Sequence changes in a minibinder against a bacterial bAvd-like domain-containing protein

The target is a bacterial bAvd-like domain-containing protein.

Target sequence: MAQYNHLPIFQLTYQLTLEIHRATHQFPREYKYTLGQKLKEIVFDVLDMIVEANSSEVKTEILEEARLKLERLRIHLRLANDLEILGLKRYEAFNRTLEEISKQLSGWLEWSKKKSG

Starting binder sequence: DSDLDKGLRLFEEYYEKLKKAKSKEEILKLFDEFSAKLNQIPSFAEDPDLYKGEVAQMQLIADYFIKKLQ

This is the structural model for those sequences.
């Protein structure tokens, strides 16, 4: 039950959290406490939901919420790149990590639906 | 398609429309359209916190694109 730190999706999301904090620290002041704060809040929410899903017997609703939050994170990172405050190379690296997390989340969600239904 | 999937697709559709918009007036119209369409999806219509959260995120995006046009 308390084995969430061994999950690849947790490790990926934790590393994403660290990298988002590092990147948003470099944002211009105008964006640091608005868009930057939002990015940090969303990624932390995703990390928390992964932990909660791991310890829950019925995971489907938590995992659906995590999928929504992950898409919100993707969109806000895209906005940061479209506004030219997050560079293309960092944005592309974030996208690769998000894609991997999304694949693992989808697999977990599919597994959860088969067990529940 | 789940209601959440419908909401995600609607959000992406309107993100692209906002990005391509050429005036503040167009952006504000698109934001109003998004808000109205999102409210037609039962899961969002029945959950004010979820609805307001999505609308707030789209409003943030709209405000940034308006600023970019100026």
């Amino acid at each position: 039950m308390a084995q969430y730190n061994h999950l690849p999706i947790f490790q990926l999301t934790y590393q994403l959290t660290l990298e988002i904090h590092r990147a948003t620290h470099q944002f211009p002041r105008e964006y640091k406490y608005t868009l930057g704060q939002k990015l940090k809040e969303i990624v932390f929410d995703v990390l928390d939901m992964i932990v909660e899903a791991n310890s829950s017997e019925v995971k489907t609703e938590i995992l659906e919420e995590a999928r929504l939050k992950l898409e919100r994170l993707r969109i806000h990172l895209r906005l940061a790149n479209d506004l030219e405050i997050l560079g293309l190379k960092r944005y592309e690296a974030f996208n690769r990590t998000l894609e991997e997390i999304s694949k693992q989340l989808s697999g977990w969600l599919e597994w959860s639906k088969k067990k529940s239904g | 398609d789940s209601d959440l999937d419908k909401g995600l697709r609607l959000f992406e559709e309107y993100y692209e429309k906002l990005k391509k918009a050429k005036s503040k007036e167009e952006i504000l119209k698109l934001f109003d359209e998004f808000s109205a369409k999102l409210n037609q999806i039962p899961s969002f219509a029945e959950d004010p916190d979820l609805y307001k959260g999505e609308v707030a995120q789209m409003q943030l995006i709209a405000d940034y694109f308006i600023k970019k046009l100026q």

Every structure and every effect on binding described here is computed, not measured.

The first mutant carries L60F, in helix 4 of the binder, and predicted affinity rises. The leucine only grazes target H76, whereas the phenylalanine rests against target L35, K38 and H76. The larger ring probably fills space that leucine leaves open, with the target's leucine and the aliphatic stretch of its lysine offering a suitably nonpolar surface. This mutant becomes the parent sequence, the design on which further replacements are made and judged.

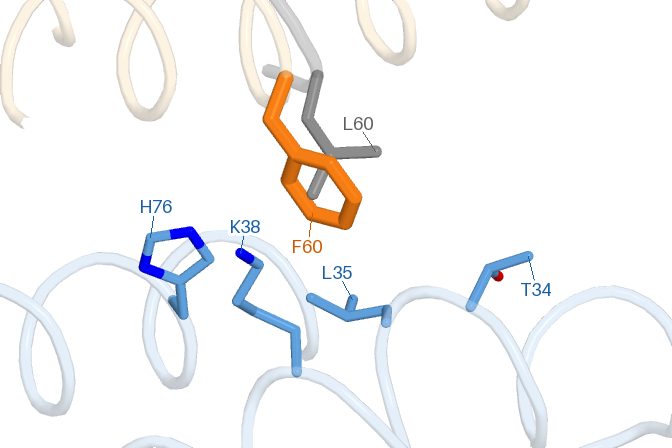
L60F beside target T34, L35, K38 and H76, with the old side chain in gray, the new one in orange and target residues in blue. Only one of the repeated predictions is pictured each time, with dashes for its possible hydrogen bonds; the text follows the consensus of the predictions, so the two can differ.

Combining L50A, E54R and Q57N in helix 4 gives a large predicted loss, and the binder can no longer be placed reliably. In the parent sequence, L50 brushes target L68 and R72, E54 forms a salt bridge with that arginine, and Q57 lies against it while hydrogen bonding to target H76. Putting one arginine opposite another is a plausible cause, but this mutant cannot separate the three replacements. None is kept.

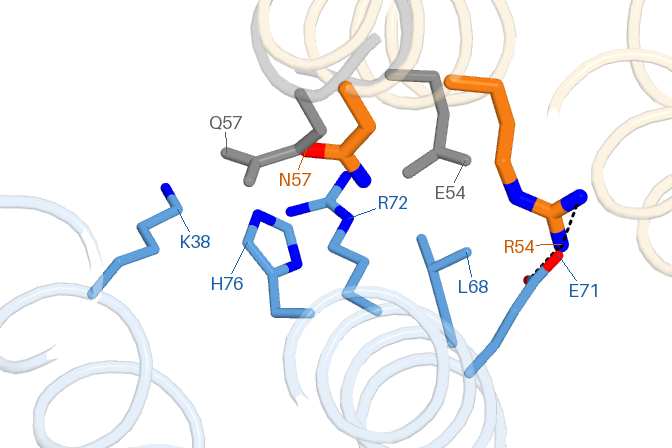
Q57N and E54R with target K38, L68, E71, R72 and H76.

With L4Y and L8D in helix 1 and F65Y in helix 4, predicted affinity falls steeply. No dependable bound structure emerges, so only the old contacts can guide us: binder L4 meets target E64 and L68, binder L8 meets target E71, and binder F65 meets target L79. An aspartate facing E71 may be repelled, though either tyrosine could also contribute. The parent sequence stands.

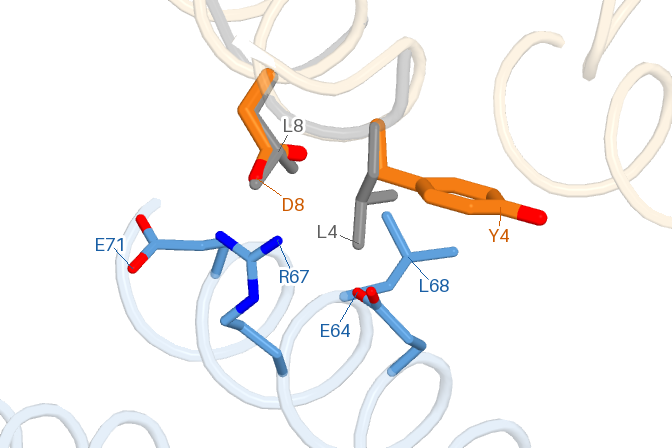
L8D and L4Y, superimposed on the parent sequence's pose, with target E64, R67, L68 and E71.

The F60W mutant is predicted to bind far worse. Its position on the target is uncertain, leaving no new contacts to inspect. Presumably the site formed by target L35, K38 and H76 accommodates a phenyl ring more readily than the bulkier indole. F60 stays.

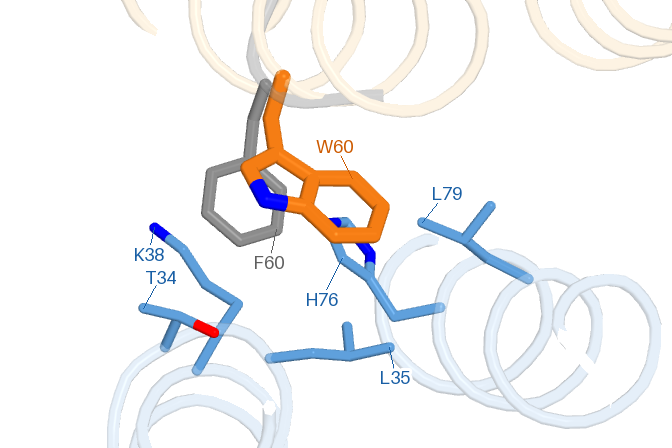
F60W, overlaid on the parent sequence's pose, with target T34, L35, K38, H76 and L79.

Q57S shortens a polar side chain in helix 4, and the modelled interface deteriorates. Glutamine lies against target R72 and H76 and hydrogen bonds to the histidine, while serine only skims these residues and target K38. It seems too short to do the same job. New contacts elsewhere, from binder F11, L50 and K68 to target R72, L68 and L83 respectively, do not make up the difference, and Q57 is retained.

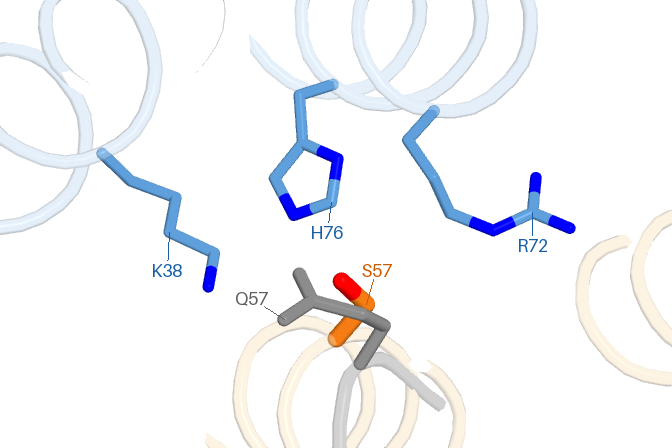
Q57S with target K38, R72 and H76.

G53E, also in helix 4, brings a predicted gain. The glycine hardly reaches target R72, but the glutamate extends to form a salt bridge with target K69. An acid suits this basic patch, and replacing a flexible glycine may also steady the helix. E53 joins F60 in the parent sequence.

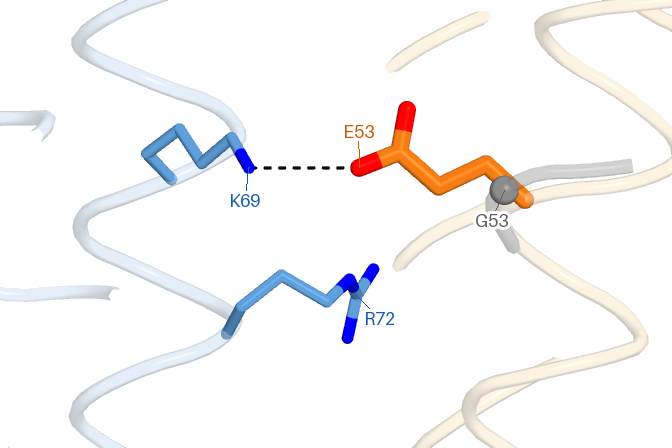
G53E with target K69 and R72.

The next mutant combines L4Q, E12W and Y64H, and the modelled interface improves. In helix 1, Q4 keeps the leucine's contact with target L68 but not with R67. Binder position 12 trades salt bridges to target R74 and R78 for a tryptophan lying against R74, I75 and R78, a reasonable exchange because arginines pack well against broad aromatic rings. In helix 4, H64 still touches target Y31, L79 and L83, but gives up the tyrosine's packing with L35 and its hydrogen bonds to T34 and the L35 backbone.

Other contacts shift too. Binder Y15 gains a hydrogen bond to the backbone of target R78, binder K67 meets target Y31, and binder D5 comes near the like-charged target E64. The salt bridge from binder E53 to target K69 disappears, as does the hydrogen bond from binder Q57 to target H76. The tryptophan is a tempting explanation, but the gain can only be assigned to the set, and all three replacements enter the parent sequence.

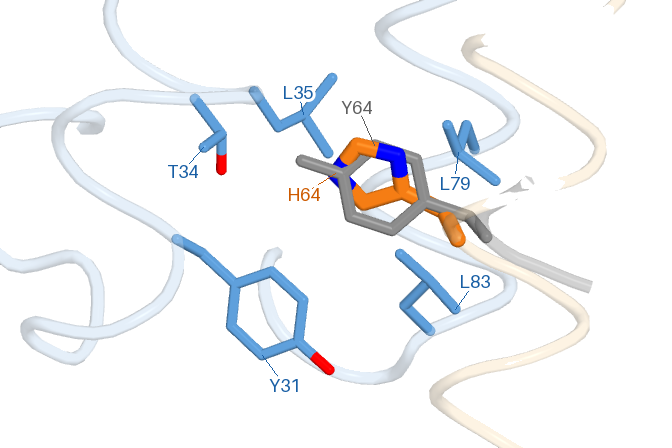
Y64H with target Y31, T34, L35, L79 and L83.

D5E adds a methylene near the start of helix 1, and predicted affinity falls sharply. The aspartate forms a salt bridge with target R67, which the glutamate scarcely touches, and binder K67 also loses its contact with target Y31. Since the charge is unchanged, the length and placement of the side chain appear to matter here. D5 remains.

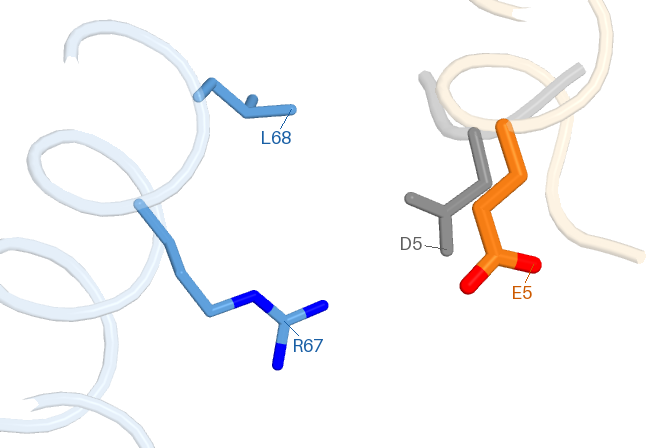
D5E with target R67 and L68.

For Y15N, further along helix 1, the result is a large predicted loss. The tyrosine lies across target I75, R78 and L79 and hydrogen bonds to D82 and to the backbone of R78 and L79. With asparagine, there is no trustworthy model of the complex. A small amide probably can neither cover that surface nor reach those partners, and the replacement is dropped.

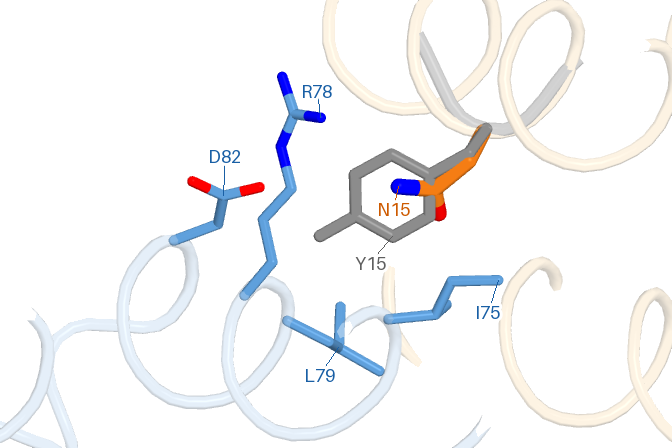
Y15N with target I75, R78, L79 and D82.

K19D reverses a charge in helix 1, and the mutant is predicted to bind much worse. The lysine rests on target D82 and forms a salt bridge with it, despite the nearby positive charge of target R78. The mutant has no well-defined binding mode, but exchanging that attraction for two neighbouring acids is a likely reason. The parent sequence keeps K19.

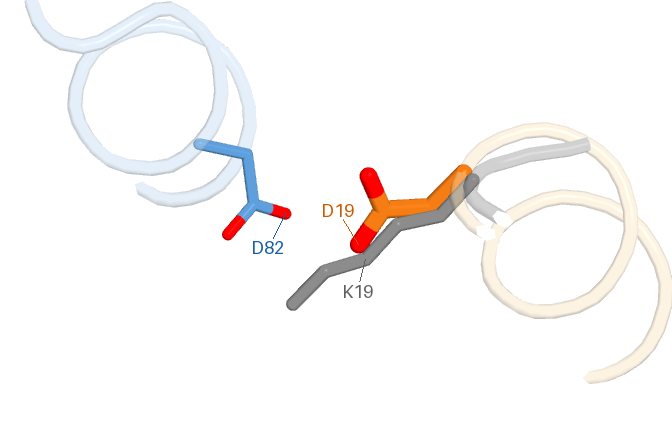
K19D, placed on the parent sequence's pose, with target D82.

When F11Y, W12Q and H64Y are made together, the modelled interface deteriorates badly. Binder Y11 keeps the contact with target I75 and adds R72, while binder Q12 only brushes target E71 and I75, giving up the tryptophan's broad packing. Binder Y64 recovers its hydrogen bonds to target T34 and the L35 backbone. Elsewhere, binder L8 reaches target L68, binder K67 leaves target Y31 for a salt bridge with E30, and binder Y15 loses its bond to the target R78 backbone. Removing the indole may outweigh the added contacts, although a poorly accommodated hydroxyl on Y11 is also possible. The set is discarded.

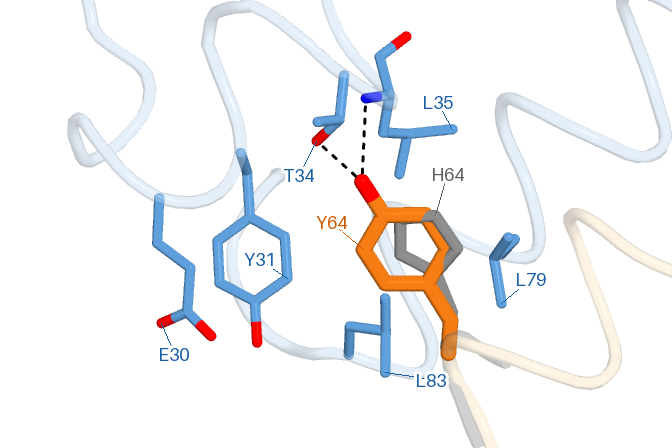
H64Y with target E30, Y31, T34, L35, L79 and L83.

E54R, now on its own, makes predicted affinity fall a long way. The salt bridge from the binder's glutamate to target R72 is no longer possible, and no convincing complex is found. Repulsion between the arginines is the natural inference. This replacement could therefore account for the earlier loss with L50A and Q57N, though that does not show those two to be harmless. E54 stays.

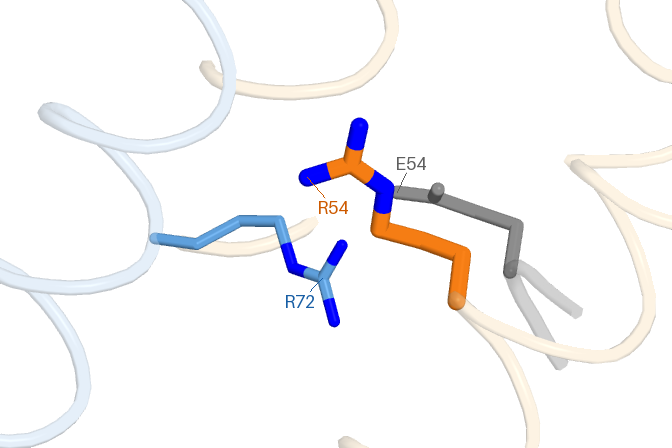
E54R with target R72.

Y15F removes just a hydroxyl and gives a predicted loss. The ring still covers target I75, R78 and L79, but the hydrogen bonds to D82 and the target backbone are gone. The penalty is milder than with asparagine, suggesting that the ring and the hydroxyl each contribute. Tyrosine is retained.

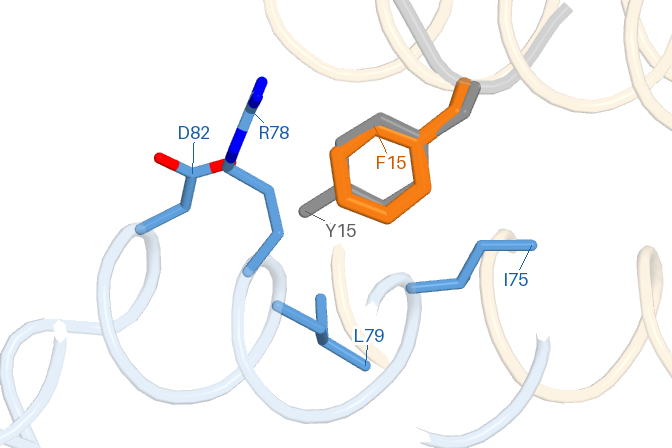
Y15F with target I75, R78, L79 and D82.

F60W is made again, this time in the updated parent sequence, and predicted affinity falls heavily. Here there is a structure to examine, in which tryptophan touches the same target residues as phenylalanine: T34, L35, K38 and H76. The local contacts do not explain the loss. In helix 1, however, binder Y15 loses its packing with target I75 and its bond to the R78 backbone, and binder D5 moves away from target E64. The bigger ring may be nudging the whole binder out of position, and it is not carried forward.

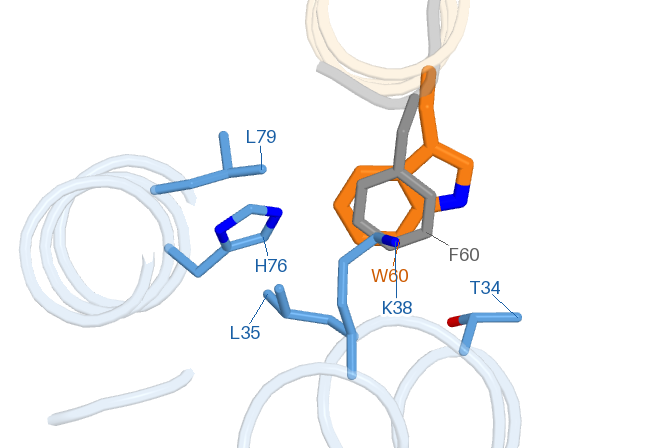
F60W with target T34, L35, K38, H76 and L79.

With E16D in helix 1, predicted affinity is essentially unchanged. Either acid forms a salt bridge with target R78, so this site seems less particular about length than binder position 5. The parent sequence keeps E16.

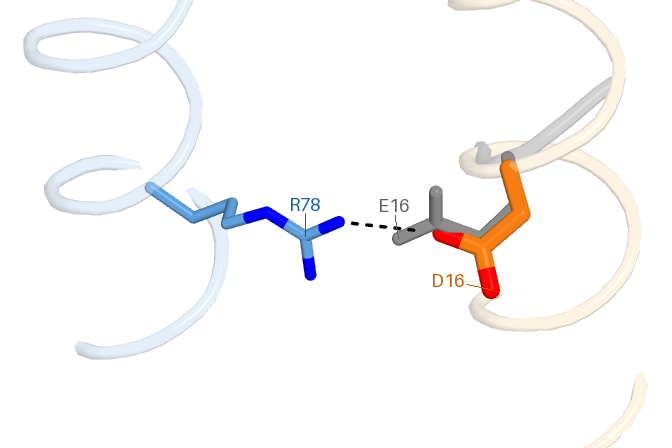
E16D with target R78.

The F65I mutant, altered in helix 4, is predicted to bind worse. Phenylalanine sits against target L79, whereas isoleucine makes only glancing contact. Binder Y15 again loses target I75 and its bond to the R78 backbone. Hydrophobicity alone appears insufficient, and the ring's reach may help seat the neighbouring contacts as well. F65 remains.

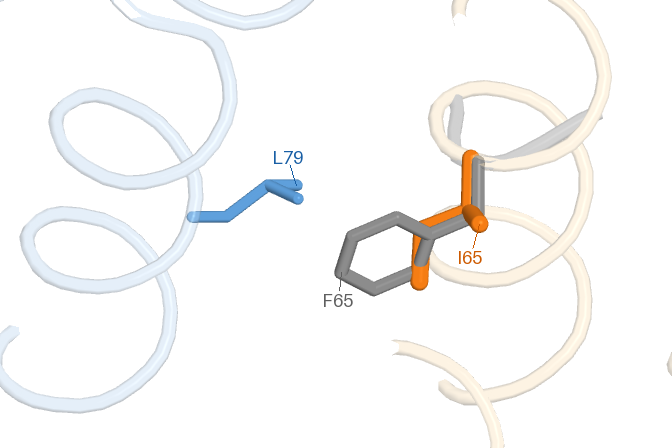
F65I with target L79.

Together, Q4L, F60L and H64Y restore three starting residues and produce a large predicted loss. Binder L4 touches target L68 as the glutamine does, and binder Y64 regains its hydrogen bonds to target T34 and the L35 backbone, but binder L60 has no lasting contact with the target. Binder Y15 loses its bond to the target R78 backbone, while binder K67 and D5 part from target Y31 and E64 respectively. Vacating the phenylalanine's site is a likely contributor, given L60F on its own, though the other replacements may share responsibility. The parent sequence is unchanged.

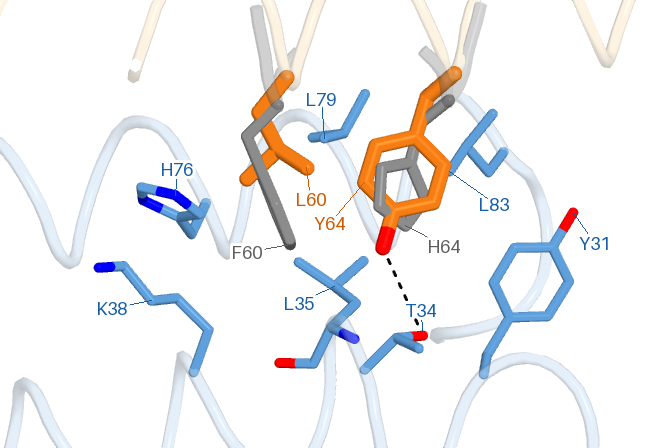
H64Y and F60L with target Y31, T34, L35, K38, H76, L79 and L83.

The best design overall carries L4Q, E12W, G53E, L60F and Y64H. It is predicted to bind far better than the starting binder, and its interface is modelled with confidence.

Final binder sequence: DSDQDKGLRLFWEYYEKLKKAKSKEEILKLFDEFSAKLNQIPSFAEDPDLYKEEVAQMQFIADHFIKKLQ

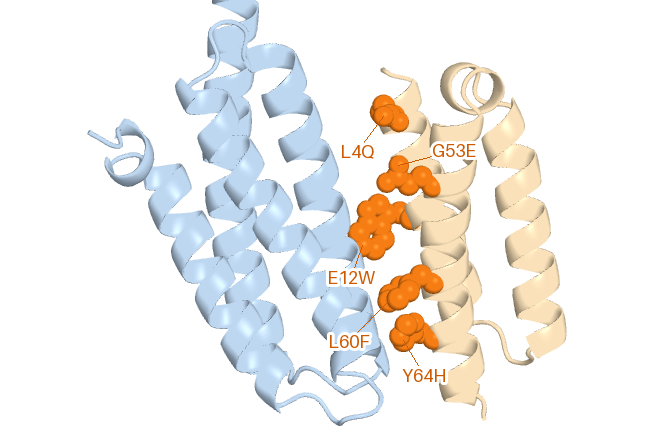
The whole final complex, with the target in pale blue, the binder in pale orange and side chains that differ from the start as orange spheres.

Against this target, the predictions favor aromatic side chains presented by binder helices 1 and 4. Position 15 is best served by tyrosine, with its ring on target I75, R78 and L79 and its hydroxyl available for hydrogen bonds. Phenylalanine is preferred at position 60, against target T34, L35, K38 and H76, and at position 65, against target L79. Binder L8, F11 and W12 extend the packing along the target helix from E71 to R78, binder Q4 meets target L68, and binder H64 covers target Y31, L79 and L83, although these positions are tested only in combinations.

Around that core, the predictions favor complementary charges: aspartate at binder position 5 for target R67, either acid at 16 for target R78, lysine at 19 for target D82 and glutamate at 54 for target R72. Glutamate is preferred to glycine at binder position 53, and glutamine to serine at 57, though neither keeps its polar contact in the final model. The changes to avoid, on these predictions, are reversing the charge at 19 or 54, lengthening the acid at 5, removing the hydroxyl or ring at 15, trading the ring at 65 for isoleucine, and giving position 60 either the smaller leucine or the larger tryptophan.